The binder covers a largely helical surface of a universal stress protein from the Pseudomonas syringae group, where a patch of nonpolar side chains is bordered by glutamines and a glutamate. Structures are modelled, and the effect of each replacement on binding is judged by computation rather than measured.

Target sequence: MPYKHILVAIDLTDECDPVIRRASGLAKASGAKLSVVHIVEPIAMAFGGDVPMDLSQLQQQQIDQARQKLAKLEDKYPELENSKSHMVFGQPRQEIHKLAKSEECDLIVVGSHGRHGLALLLGSTANDVLHGAPCDVLAVSLKKPE

Starting minibinder, 71 residues: SKIEEYFRERFIQIRIAFDRLFDLMENNIEEYRKGRRSPAEFIKMSRLIIVALVAFSIKALKLLREYIASQ

Helix 1 of the starting binder lies against target E41, I43 and A46 and reaches L58, Q61, Q62 and Q65. Helix 2 covers target F47, M53, Q57 and L58. Each step makes one replacement in the template, the best design up to that point, and is compared with it.

## Step 1: N27S

N27S is predicted to be tolerated. The asparagine in helix 1 rests against target Q65, which the shorter serine only grazes. That contact appears to contribute little, and the template is unchanged.

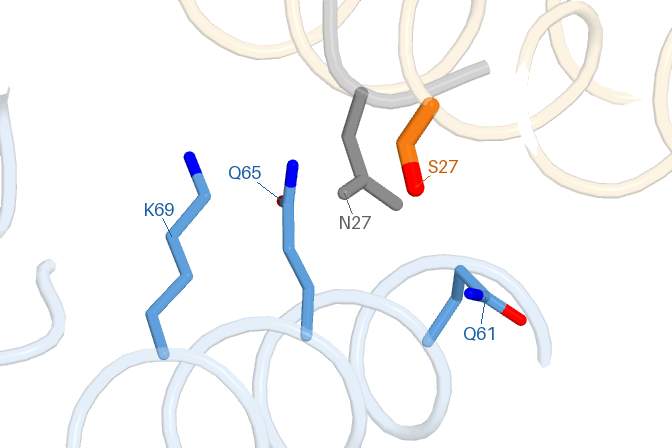
N27S with target Q61, Q65 and K69, showing the old side chain in gray, the new one in orange and target residues in blue. Dashes in these pictures mark polar contacts in a single prediction; only those that persist from model to model count as bonds in the text.

## Step 2: R36D

R36D makes no clear difference to predicted binding and is not retained. The loop arginine sits near the like charge of target K72, whereas aspartate has no persistent contact. Reversing the charge might be expected to relieve repulsion, but no benefit emerges.

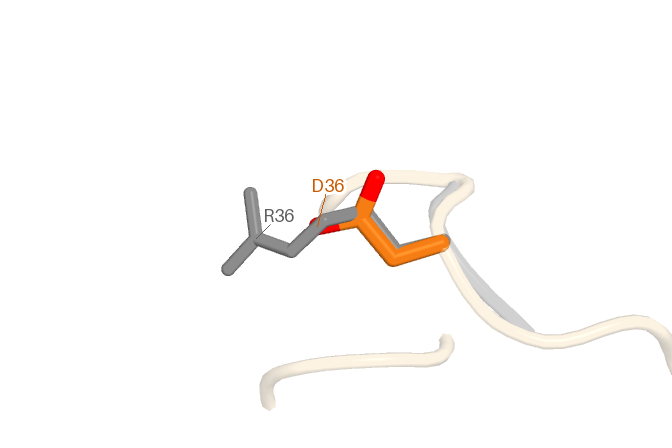
R36D, with the old binder laid onto the new pose and no target residue close enough to be drawn.

## Step 3: R37H

The R37H variant is a comparable predicted binder, so the template keeps arginine. This loop residue only brushes target Q61, and histidine makes no lasting contact, which suggests that there is little here to lose.

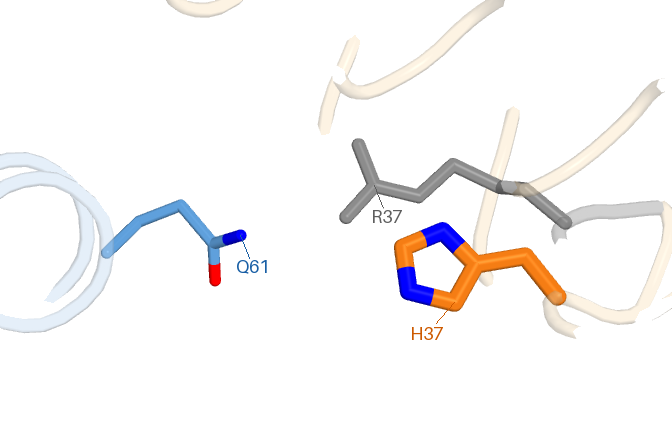
R37H beside target Q61.

## Step 4: L21W

L21W is predicted to be damaging and is set aside. The leucine in helix 1 lies against target I43, a pairing of two aliphatic side chains. With tryptophan, the binder cannot be placed reliably on the target. The indole may be too bulky, although there are no dependable new contacts to confirm this.

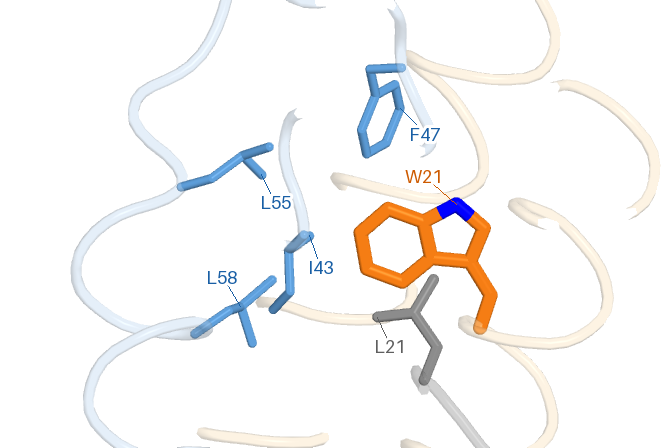
L21W with target I43, F47, L55 and L58.

## Step 5: R20T

R20T gives a better predicted binder, which becomes the template. The arginine in helix 1 lies across target E41 and I43 and forms a salt bridge with E41. Threonine gives up the bridge, keeps I43 and meets target Q62, which binder L24 no longer touches. Binder A55 also gains contact with target F47. A compact side chain may let both helices settle more favorably, outweighing the lost charge pair.

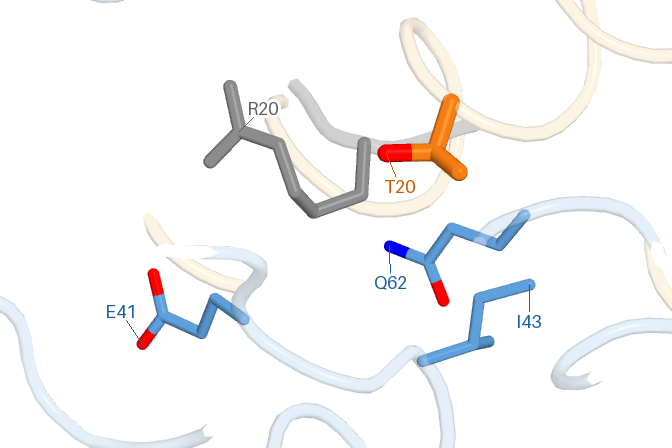
R20T with target E41, I43 and Q62.

## Step 6: F56L

F56L is predicted to be strongly advantageous and joins R20T in the template. The phenylalanine in helix 2 touches target I43, A46 and F47, while leucine touches only F47. Binder K59 also loses a hydrogen bond to the backbone of target F47. These losses do not explain the gain. One possibility is that leucine, still nonpolar but smaller, fits where the rigid ring crowds the surface.

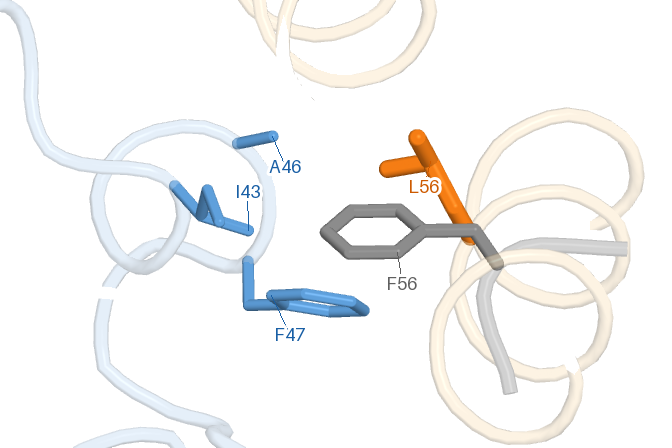
F56L with target I43, A46 and F47.

## Step 7: L24E

L24E yields a far poorer predicted binder and is dropped. The leucine in helix 1 sits against target L58 and Q61. Glutamate keeps both, adds target Q62 and forms hydrogen bonds with Q61. Binder L21 and I49 gain contact with target L58, but binder A52 parts from target M53. The cost of partly burying a carboxylate beside a leucine plausibly exceeds what the added contacts return.

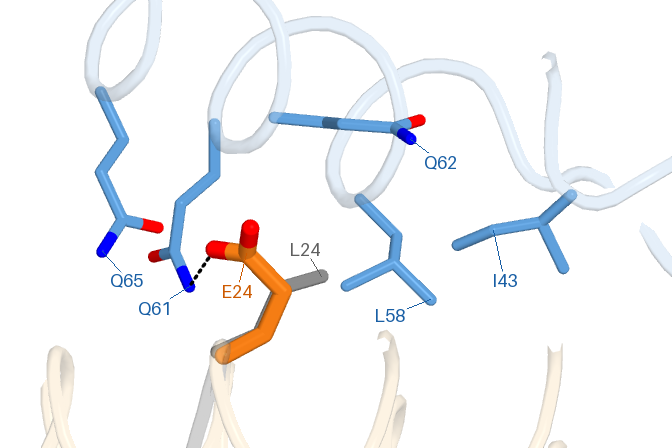
L24E with target I43, L58, Q61, Q62 and Q65.

## Step 8: A17K

A17K is predicted to be severely damaging, and alanine stays. This small helix 1 residue rests on target I43, whereas lysine meets target A46 and the binder shifts. Binder I16 loses target E41, and T20 loses target I43 and Q62. Binder K44 gains a hydrogen bond to target Q57, while binder M45 and L48 reach target L58 and M53, respectively. The long, charged chain probably cannot fit the space that alanine occupies and displaces helix 1.

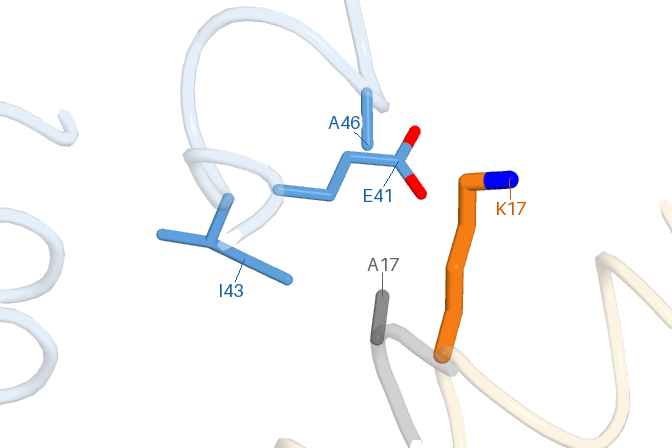
A17K with target E41, I43 and A46.

## Step 9: R37N

Predicted binding is essentially unchanged by R37N, which is not carried forward. Like histidine, asparagine loses the arginine's glancing contact with target Q61 at no apparent cost.

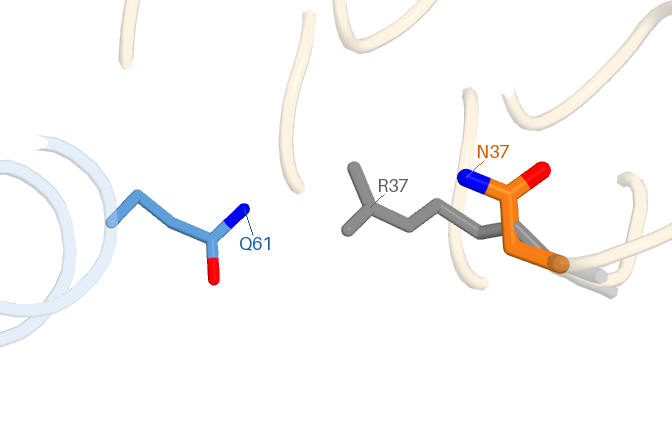
R37N beside target Q61.

## Step 10: L24Y

With L24Y the design is a much poorer predicted binder, so leucine remains. Its contacts with target L58 and Q61 give way to a complex too uncertain to interpret. Taken with L24E, this suggests a site suited to a medium-sized aliphatic group, accepting neither a charge nor a large polar ring.

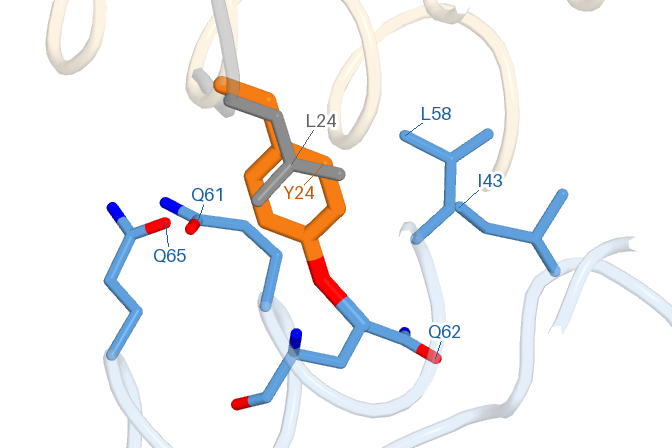
L24Y with target I43, L58, Q61, Q62 and Q65.

## Step 11: K59W

K59W is predicted to be tolerated but is not adopted. The lysine in helix 2 lies against target F47. Tryptophan preserves that contact and adds a hydrogen bond to the backbone of target A46. There seems to be room for a large ring here, although the extra bond brings no evident advantage.

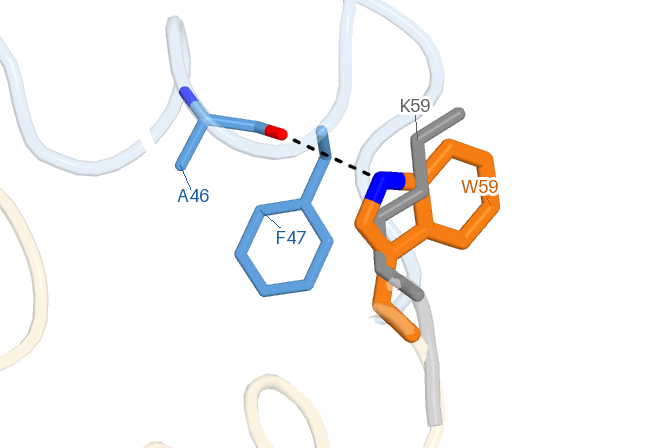
K59W with target A46 and F47.

## Step 12: I49T

I49T is predicted to be neutral, leaving the template as it is. Isoleucine and threonine both merely skim target L58 from helix 2, so the added hydroxyl probably lies outside the tightly fitted part of the interface.

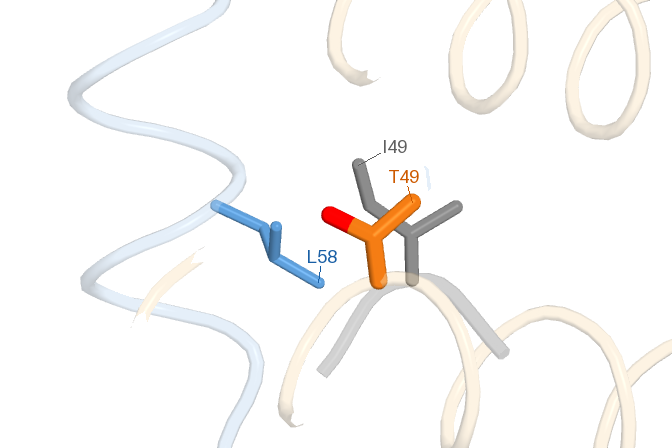
I49T beside target L58.

## Step 13: A17V

A17V makes a poorer predicted binder and is not kept. Valine retains the alanine's contact with target I43 and adds target A46, but binder A52 loses target M53. The penalty is smaller than with lysine, yet it suggests that even modest nonpolar bulk here disturbs the seating of the other helix.

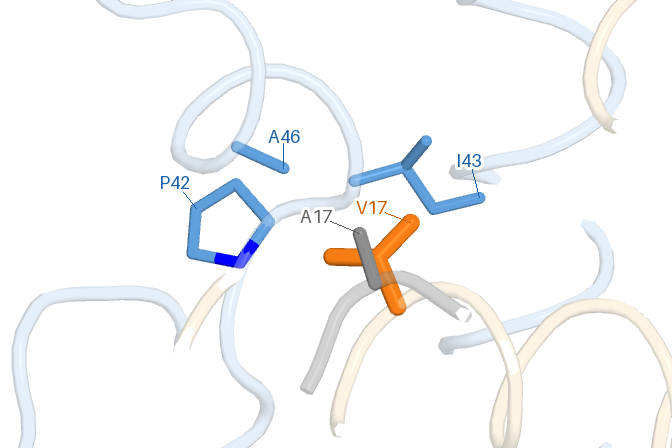
A17V with target P42, I43 and A46.

## Step 14: K62Y

The K62Y variant is neither a better nor a poorer predicted binder, and lysine is retained. Neither side chain engages the target consistently from this part of helix 2, which fits the lack of effect.

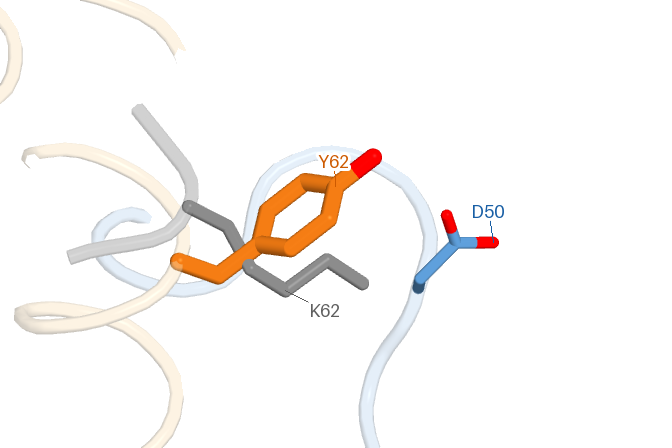
K62Y with target D50.

## Step 15: I12R

I12R is predicted to be advantageous and enters the template alongside R20T and F56L. The isoleucine in helix 1 has no stable partner on the target, whereas arginine reaches target E41 to form a salt bridge. Nearby, binder R8 gains contact with target L122, and binder E9 meets target Q91 and hydrogen-bonds to it. The glutamate that lost its salt bridge in step 5 is thus paired again, from two helical turns earlier, which may anchor the start of helix 1.

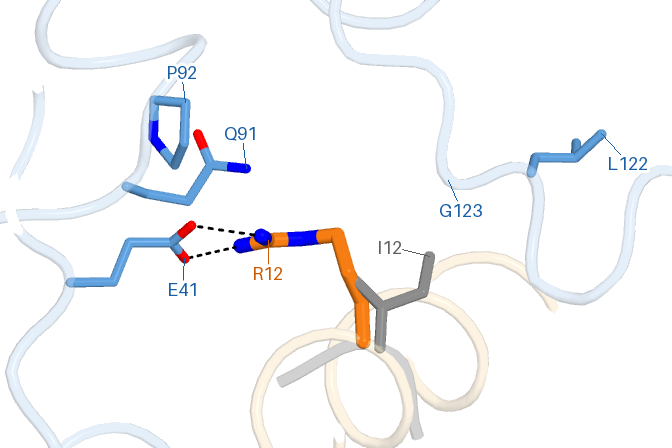
I12R with target E41, Q91, P92 and L122.

## Step 16: A52K

A52K is predicted to be highly damaging and is discarded. The alanine in helix 2 sits against target M53, while lysine extends among target F47, L55 and L58. Binder Q13, V51 and A55 lose target M45, M53 and F47, respectively. Binder L48 gains target D54, and binder E9 approaches the like charge of target E41. Placing a long, charged chain among nonpolar groups probably both buries the charge and loosens the surrounding fit.

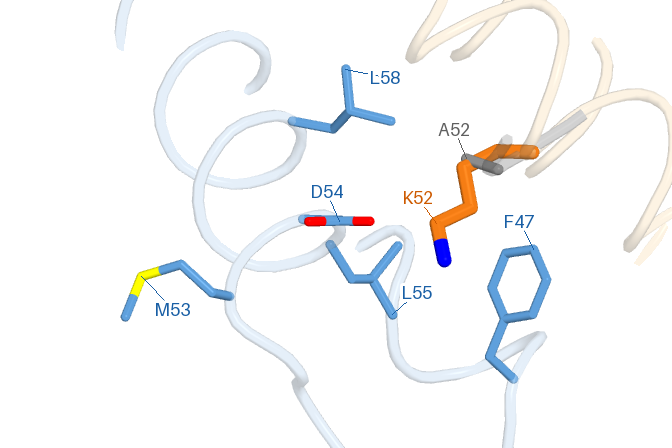
A52K with target F47, M53, D54, L55 and L58.

## Step 17: L48M

L48M is predicted to be tolerated, and the template keeps leucine. Both residues lie against target Q57 and L58 from helix 2, as expected of nonpolar side chains of similar volume.

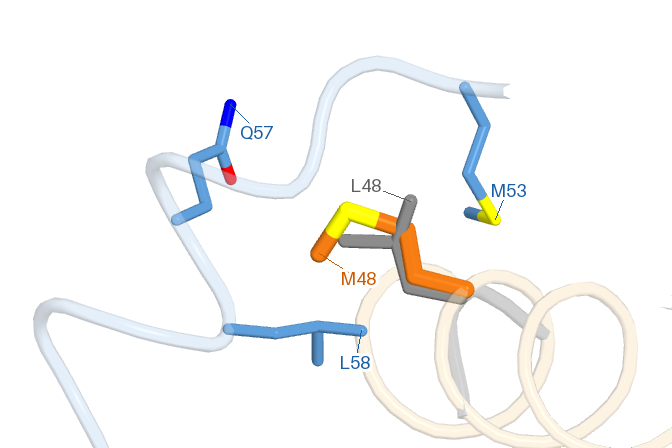
L48M with target M53, Q57 and L58.

## Final design and target preferences

The best design of the series is I12R/R20T/F56L. It is a far better predicted binder than the start, and its interface is modelled with confidence.

Final sequence: SKIEEYFRERFRQIRIAFDTLFDLMENNIEEYRKGRRSPAEFIKMSRLIIVALVALSIKALKLLREYIASQ

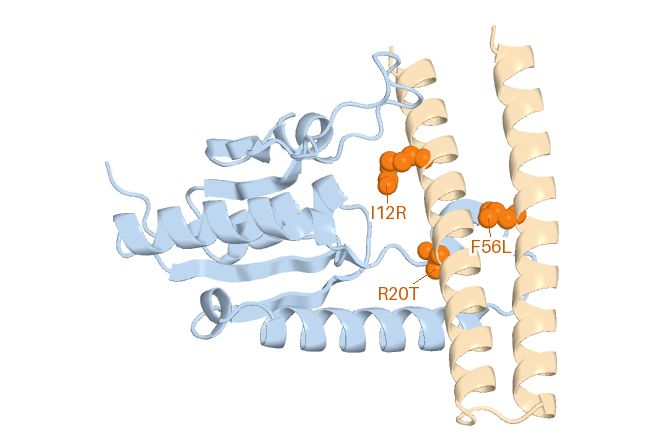
The final complex, with the target in pale blue, the binder in pale orange and the I12R/R20T/F56L side chains as orange spheres.

The predictions favor a closely fitted, mostly aliphatic face over target I43, F47, M53 and L58. On the binder, this means alanine at 17 against target I43 and at 52 against target M53, with leucine at 21, at 24 beside target L58 and Q61, and at 56 against target F47. Position 48 accepts leucine or methionine. At the polar border, compact threonine is preferred at 20, and an arginine pairing with target E41 is favored at 12. Binder positions 27, 36, 37, 49, 59 and 62 tolerate the replacements tried without benefiting from them.

The predictions disfavor added bulk at binder position 17, the aromatic rings tried at 21, 24 and 56, and the charged side chains tried at 17, 24 and 52. Extra contacts alone are a poor guide on this surface, where predicted binding is best served by small or medium nonpolar side chains at the center and complementary charge at the edge.